# An antibody Fv against a VbhA antitoxin domain

The binder covers a mostly helical surface of an antitoxin VbhA domain-containing protein, where nonpolar side chains lie among charged ones. Every structure and outcome here comes from prediction, and none from measurement.

Target: MSRLVREWLLALGLYHLTTHEDRKEIDRIIEERYGMYCDDAIAQGLVSEEEFREIVEAVLRRRRKRKKVELVEIA

Starting Fv: VH: QVQLVQSGSELKKPGASVKVSCKASGYSFTYGNMHWVRQAPGQGLEWMGWIEIYPGKPTYADDFKGRFVFSLDTSVSTAYLQISSLKAEDTAVYYCARIELQTLSFAYWGQGTLVTVSS VL: DIVMTQSPLSLPVTPGEPASISCKSSQSLLFESIGKSILAWYLQKPGQSPQLLIYWDSNRASGVPDRFSGSGSGTDFTLKISRVEAEDVGVYYCKQNVGLPAFGQGTKLEIK

Backbone model:
């Protein structure tokens, strides 16, 4: 798991809202976009605060939608 | 153009309460942490804790668990520090500060609020 | 908790002379993946809020003159001013952000 992604989530006050799987997904999205290890992309300044916030919100939104689908299937 | 603007100085008696405000502008007040830093006269900077803007969860440094309360009003992009049962030793300048992600450092500071507690 | 220890606590300097301030942390601040430590230096000029000078142990913040330089590794850090100017007067703080934020005690730089 990315140490810089963790530190950015902590600085934004978002760490506790993410699961381990959410954080792995954030890592994967950054790595896919920039073709490198996520901490390297962050350290090189390739990921803006705005892009990072958008990625985190997208990951959290997808998890909430999946959770709703699971609840409907169970009920 | 991130700006943090704090409320004006306060003169209080021991046993009273004070509420310092820190209004943020120039960025989205949706996520992030607002930090509070104390500086007693002639002394160094002392980190007091932070409040997570979402969901409004405070974290206090050990020396500030008790009479110090962080709160928010997100409708006006403002963080608050409330100190109850004021003591003379609470006389200090209180700063709000925010971390900038690229530096992981306090790039943004309020101007400070002097709270004076005297008989 | 990570303790930050600065030395000296008082530093009188003649204008145009170099200055050096030490900061030690009780634990390593190194992020091995990037080869840098998450350590910052701040200057608080008289009557002002602190301002960021150096971040990630050695990177100058925007607008900071190149006479300021940071160096160090893991636990031992140094801020250097190659030629002190009158406007450099104030208190210098190191600060870490690996765990809960913690400041050093401060180093008061004064012109002789």
């Amino acid at each position: 798991m990315s140490r810089l992604v963790r530190e950015w989530l902590l600085a934004l006050g978002l760490y506790h809202l993410t699961t381990h799987e959410d954080r792995k997904e954030i890592d994967r999205i950054i790595e896919e976009r920039y073709g490198m290890y996520c901490d390297d992309a962050i350290a090189q300044g390739l990921v803006s605060e705005e892009e990072f916030r958008e990625i985190v919100e997208a990951v959290l939104r997808r998890r909430r939608k999946r959770k709703k689908v699971e609840l409907v299937e169970i009920a | 153009q991130v700006q943090l603007v704090q409320s004006g100085s306060e003169l209080k008696k021991p046993g009273a309460s004070v509420k310092v405000s820190c209004k943020a502008s120039g960025y989205s007040f949706t996520y992030g942490n607002m930090h509070w830093v104390r500086q007693a006269p002639g002394q160094g900077l002392e980190w007091m804790g932070w409040i997570e803007i979402y969901p409004g969860k405070p974290t206090y440094a050990d020396d500030f668990k008790g009479r110090f309360v962080f709160s928010l009003d997100t409708s006006v992009s403002t963080a608050y520090l409330q100190i109850s049962s004021l003591k003379a030793e609470d006389t200090a300048v209180y700063y709000c500060a925010r971390i900038e992600l690229q530096t992981l450092s306090f790039a943004y500071w309020g101007q400070g609020t002097l709270v004076t507690v005297s008989s | 908790d990570i303790v930050m220890t600065q030395s000296p606590l008082s530093l009188p300097v003649t204008p145009g002379e170099p200055a050096s301030i030490s900061c030690k942390s009780s634990q390593s601040l190194l992020f091995e993946s990037i080869g840098k430590s998450i350590l910052a230096w701040y200057l608080q000029k008289p009557g002002q809020s602190p301002q960021l000078l150096i971040y990630w142990d050695s990177n100058r913040a925007s607008g900071v003159p190149d006479r300021f330089s940071g160096s160090g590794s893991g636990t031992d850090f140094t801020l250097k001013i190659s030629r002190v100017e009158a406007e450099d007067v104030g208190v210098y703080y190191c600060k870490q952000n690996v765990g809960l934020p913690a400041f050093g005690q401060g180093t008061k730089l004064e012109i002789k």

HC and LC denote the binder's heavy and light chains, each numbered sequentially. Residues without a chain label belong to the target. Its Trp8, Leu10, Ala11 and Leu12 form the middle of the site, with Arg3, Leu4 and Asp39 toward one side and His16 and Leu17 toward the other. Each variant is compared with the parent sequence, the best design so far.

## The central helix and the Asp39 edge

Problem: How does HC L101M/LC S33N/LC V98Y fare?

Solution: It ranks lower and is dropped. In the parent sequence, HC Leu101 of CDR-H3 rests against Trp8, Leu12 and Glu49, while LC Ser33 hydrogen-bonds to Asp39 and LC Val98 grazes Arg3 and Glu7. Flexible methionine may fit less snugly than branched leucine, but the variant cannot be placed reliably, so the cause is uncertain.

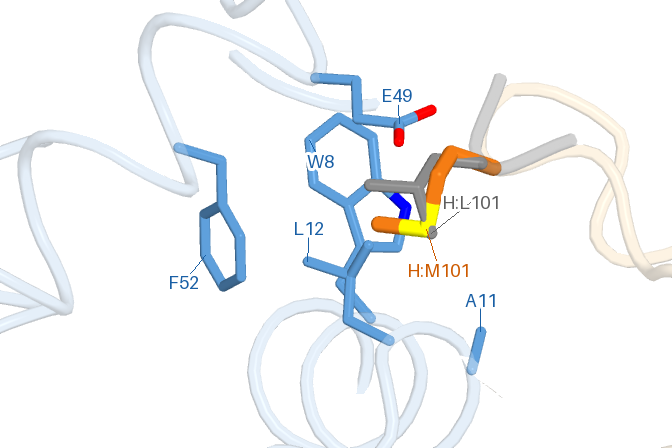
HC L101M is shown near Trp8, Leu12 and Glu49, with the old side chain gray, the new one orange and the target's residues blue. Only one of the repeated predictions is pictured each time, with dashes for its possible hydrogen bonds; some don't hold up in repeat predictions, and the text doesn't count them.

Problem: What happens with HC N33T/LC S33W, in the first loop of each chain?

Solution: Computed binding goes up, and both mutations are kept. HC Thr33 gives up asparagine's hydrogen bonds to the Leu10 and Gly13 backbone but bonds to that of Ala11. LC Trp33 trades serine's bond to Asp39 for broad contact with Tyr37, Asp39 and Asp40. HC Trp50 also meets Leu10, and LC Ile34 reaches Leu4. The added packing may outweigh the lost bonds.

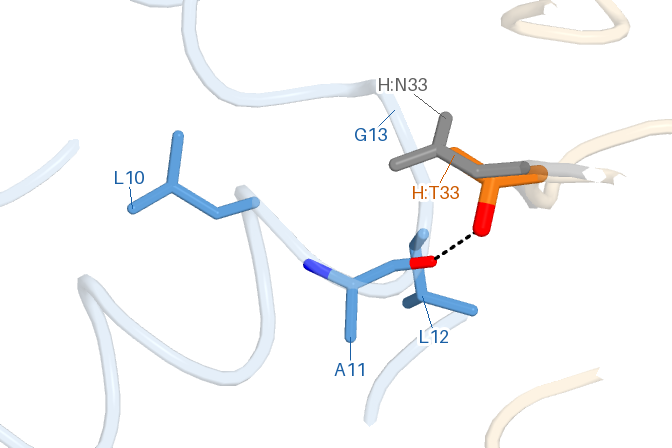
HC N33T is shown with Leu10, Ala11, Leu12 and Gly13.

Problem: What follows from HC S28E/LC F31Y?

Solution: This variant comes out ahead in the prediction and becomes the parent sequence. LC Tyr31 keeps phenylalanine's contacts with Arg3 and Leu4, leaves Glu7 and gains a hydrogen bond to Asp39. HC Ser28 only brushes Arg53, and glutamate there finds no lasting partner. The tyrosine hydroxyl is a plausible source of the gain, though it is not tested alone.

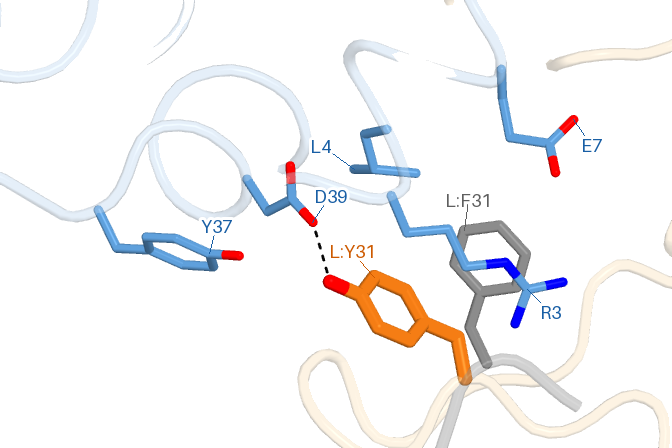
LC F31Y is shown with Arg3, Leu4, Glu7 and Asp39.

## Around Ala11, Leu4 and Leu14

Problem: Where does HC I99Y/LC Y31V rank?

Solution: It ranks far lower, with no dependable model of the complex. HC Ile99 in CDR-H3 touches Ala11, where tyrosine may be too bulky. Valine at LC 31 offers neither a ring for Arg3 and Leu4 nor a hydroxyl for Asp39. Either change could be responsible.

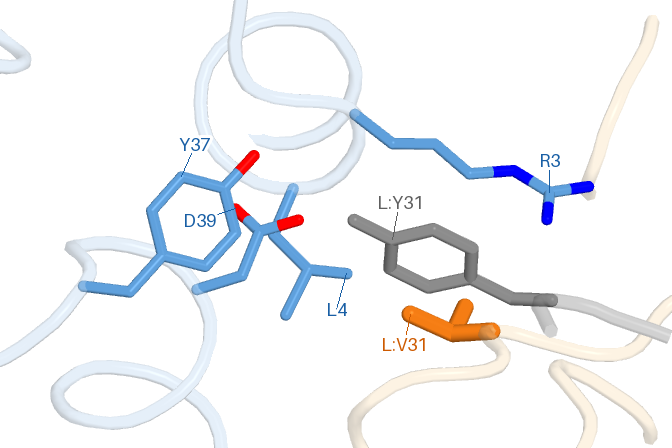
LC Y31V is shown with Arg3, Leu4 and Asp39.

Problem: What about the smaller side chains of HC I99V/LC I34T?

Solution: The pair is expected to hurt greatly, and its placement is uncertain. The two isoleucines lie against Ala11 and Ala43, respectively. Alanine presents only a methyl group, so a shorter partner may fail to reach it, and threonine adds polarity as well.

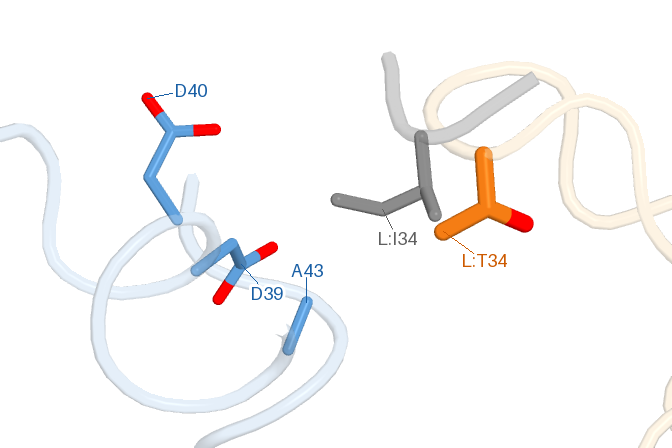
LC I34T is shown with Asp39, Asp40 and Ala43.

Problem: What does HC Y31T/W50Y/L101R do across the three heavy-chain loops?

Solution: Computed binding goes down sharply, and no trustworthy arrangement emerges. The mutations shrink the side chains touching Leu14 (HC Tyr31) and Leu10 (HC Trp50). Arginine at HC 101 might seem to suit Glu49, but it also brings charge to Trp8 and Leu12, which could be costly.

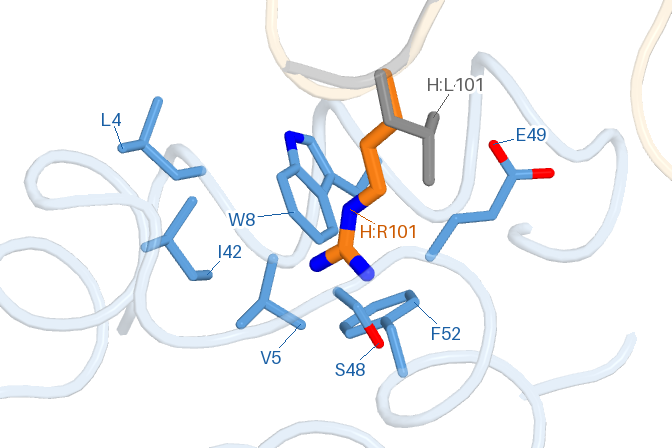
HC L101R, laid onto the earlier design's pose, is shown with Trp8 and Glu49.

Problem: How does HC Y31R/LC Y31D/LC I34L compare?

Solution: It comes out far behind in the prediction, without a reliable bound structure. Arginine replaces the HC ring beside Leu14 and could repel Arg53. Aspartate replaces the LC hydrogen-bond donor to Asp39 with a like charge, and leucine reshapes the contact with Ala43. Their effects cannot be separated.

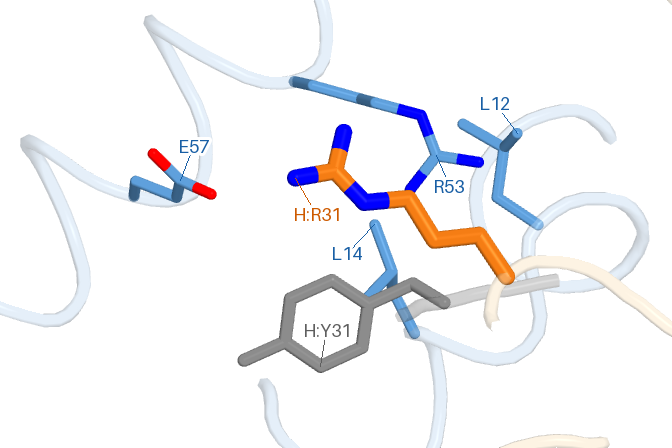
HC Y31R is shown with Leu14, Arg53 and Glu57.

## The flanks at Arg3 and His16

Problem: What is the effect of HC Y54H/LC Y31D/LC V98H?

Solution: The combination is predicted to be very harmful. HC His54 still touches Leu17, and LC His98 gains a hydrogen bond to Arg3, which valine only skims. However, LC Asp31 loses tyrosine's contacts with Arg3 and Leu4 and sits near the negative Asp39, while LC Trp33 loses a hydrogen bond to Asp40. Lost packing and repulsion probably outweigh the new bond.

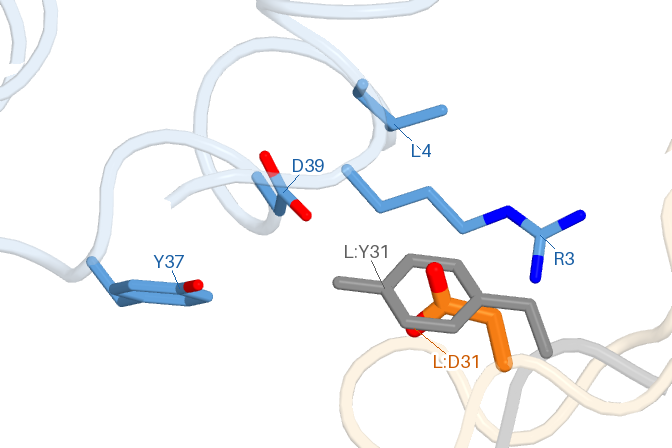
LC Y31D is shown with Arg3, Leu4 and Asp39.

Problem: Where does HC L101D/LC I34R/LC I38L land?

Solution: It ranks much lower and cannot be positioned with confidence. Charged groups replace the hydrocarbon against Trp8 and Leu12 (HC 101) and against Ala43 (LC 34). Aspartate could also repel Glu49. LC Ile38 only brushes Arg3, making its replacement a less likely cause.

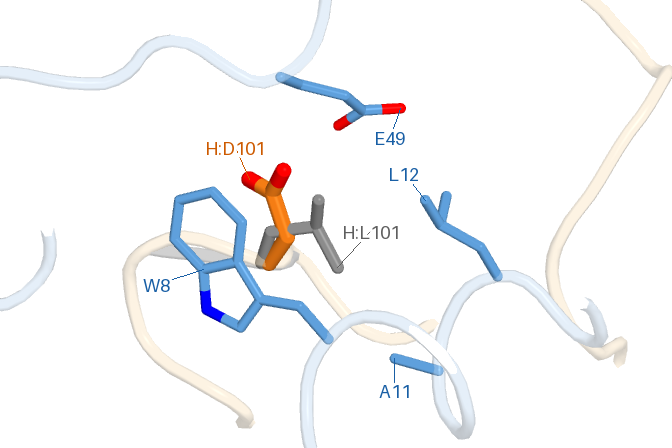
HC L101D, laid onto the earlier design's pose, is shown with Trp8, Leu12 and Glu49.

Problem: What comes of HC P55G/HC K57R/LC W33D?

Solution: These mutations are expected to help, and all are carried forward. In CDR-H2, HC Gly55 gives up proline's faint contact with His16, while HC Arg57 lies against that ring, which lysine does not steadily reach. LC Asp33 loses tryptophan's contacts with Asp40 and hydrogen-bonds to Tyr37, despite the like charge of nearby Asp39.

Elsewhere, HC Tyr54 gains Leu14, and HC Tyr31 rests against Arg53 and bonds to Glu57. Glycine may let the loop settle better, but no single mutation can take the credit.

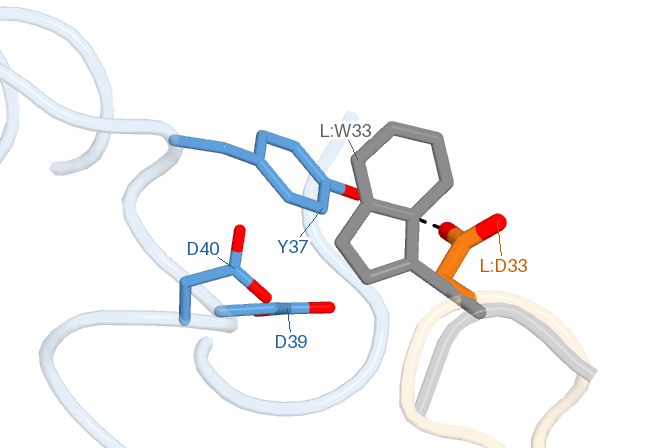
LC W33D is shown with Tyr37, Asp39 and Asp40.

## From Glu7 to Gly13 and the nearby charges

Problem: How does HC L104Y/LC V98L, in the third loop of each chain, perform?

Solution: Computed binding goes down steeply. HC Leu104 lies against Glu7 and Trp8, whereas tyrosine hydrogen-bonds to Glu7 and touches Ala11 but leaves Trp8. HC Gln102 loses Trp8 too, and packing against Leu14 and Tyr37 is reduced. LC 98 remains marginal. The new hydrogen bonds apparently cannot make up for the lost packing.

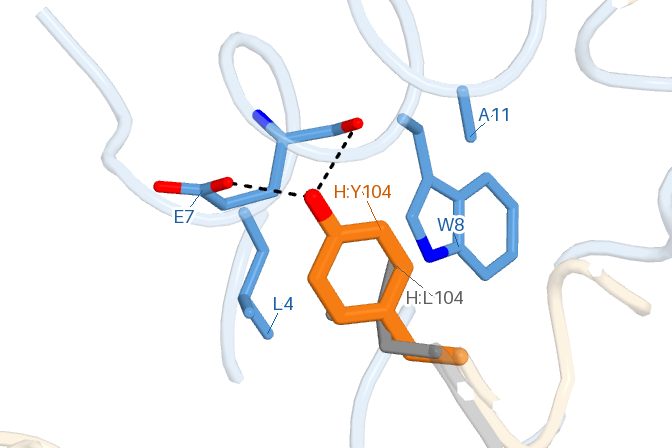
HC L104Y is shown with Glu7, Trp8 and Ala11.

Problem: What happens when HC R57K/R98I replaces two arginines?

Solution: The pair is predicted to be harmless, ranking about level, and the parent sequence stays. HC Lys57 only grazes His16, and HC Ile98 loses the salt bridge to Glu49. Unless opposing effects cancel, neither arginine contact contributes much.

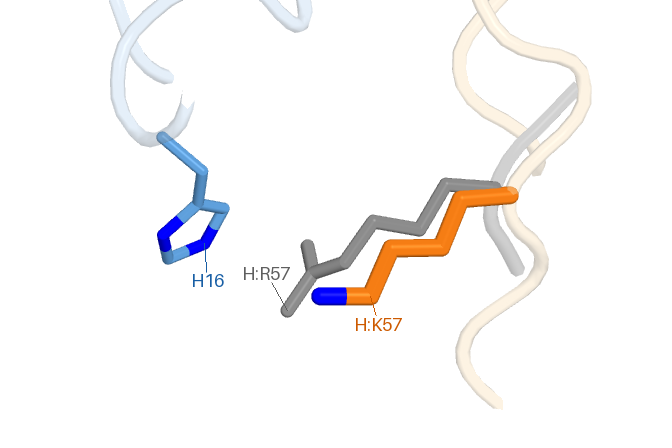
HC R57K is shown with His16.

Problem: How does HC L104Q/LC Y31F turn out?

Solution: It comes out behind in the prediction. HC Gln104 still touches Glu7 and Trp8. LC Phe31 keeps Arg3 and Leu4 and adds Glu7, and its loop gains other contacts. In this parent sequence LC Tyr31 no longer bonds to Asp39, so losing that bond cannot be the reason. The contacts do not explain the drop, though a polar amide may suit Trp8 less well than leucine.

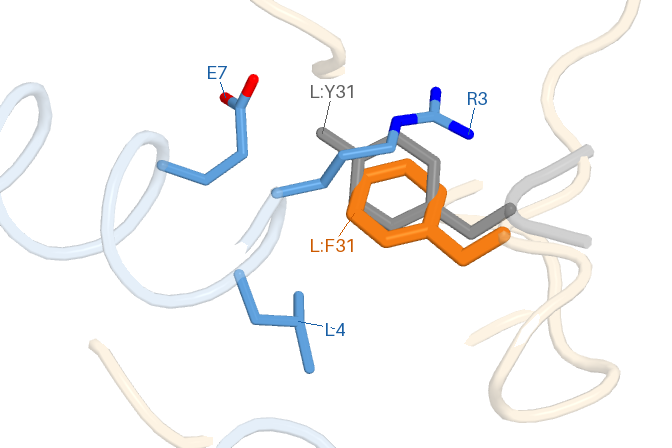
LC Y31F is shown with Arg3, Leu4 and Glu7.

Problem: What does HC G32R/T33H do in CDR-H1?

Solution: It is expected to hurt severely, and the model finds no convincing placement. HC Gly32 and HC Thr33 form backbone-to-backbone hydrogen bonds with Leu12 and Ala11, respectively. Such a close approach probably leaves little room for these larger side chains.

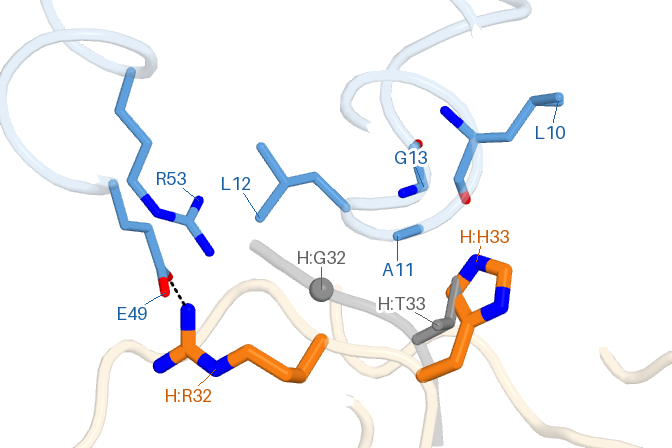
HC T33H and HC G32R are shown with Leu10, Ala11, Leu12 and Gly13.

Problem: And how does HC E52Q/LC Y31V fare?

Solution: It ranks far lower, with its position unresolved. HC Glu52 lies against Gly13 and hydrogen-bonds to His16, a bond that neutral glutamine might weaken. LC Val31 again removes the ring from Arg3 and Leu4, which could account for the loss by itself.

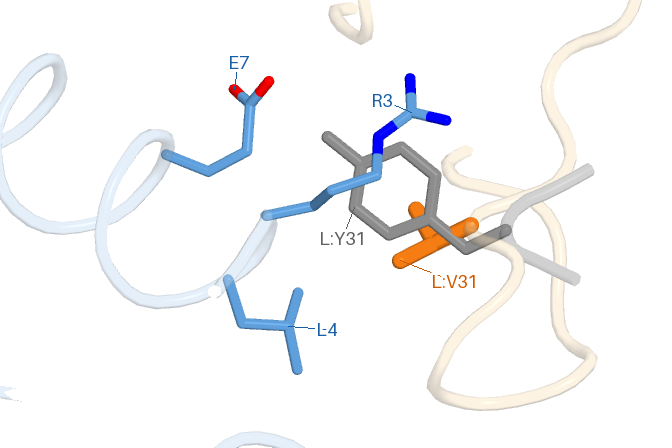
LC Y31V, laid onto the earlier design's pose, is shown with Arg3, Leu4 and Glu7.

## The whole interface

The best design carries HC S28E/N33T/P55G/K57R and LC F31Y/S33D. It ranks far higher than the start, and its predicted interface is confident.

Final Fv: VH: QVQLVQSGSELKKPGASVKVSCKASGYEFTYGTMHWVRQAPGQGLEWMGWIEIYGGRPTYADDFKGRFVFSLDTSVSTAYLQISSLKAEDTAVYYCARIELQTLSFAYWGQGTLVTVSS VL: DIVMTQSPLSLPVTPGEPASISCKSSQSLLYEDIGKSILAWYLQKPGQSPQLLIYWDSNRASGVPDRFSGSGSGTDFTLKISRVEAEDVGVYYCKQNVGLPAFGQGTKLEIK

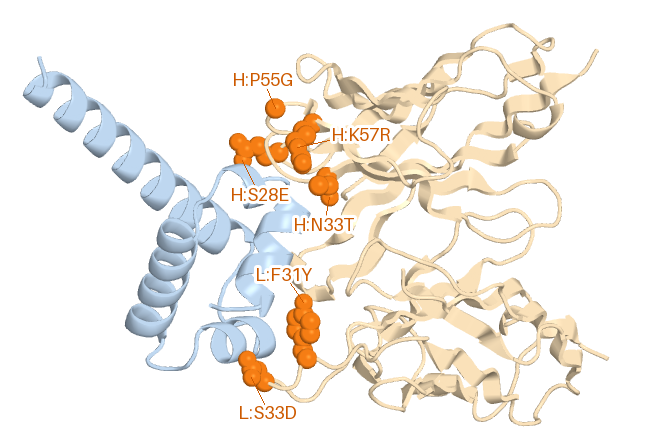
The final complex shows the target in pale blue and the binder in pale orange, with side chains that differ from the start as orange spheres.

Because mutations always come in groups, preferences at single positions are inferences. The predictions favor a nonpolar core in CDR-H3, with leucines at HC 101 and HC 104 against Trp8 and isoleucine at HC 99 against Ala11. Beside it, they favor compact residues, HC Gly32 and HC Thr33, that let the backbone bond to Leu12 and Ala11.

Around this core, they favor tyrosine at LC 31 over Arg3 and Leu4, isoleucine at LC 34 against Ala43, and tyrosines at HC 31 and HC 54 over Leu14. HC Glu52 remains the partner for His16, although its charge is never tested alone. LC 33 accommodates residues as different as tryptophan and aspartate, and the salt bridge to Glu49 appears dispensable.

The predictions disfavor charge at HC 101, bulk at HC 32 and HC 33, loss of the ring at LC 31, and giving up packing against Trp8 to gain hydrogen bonds.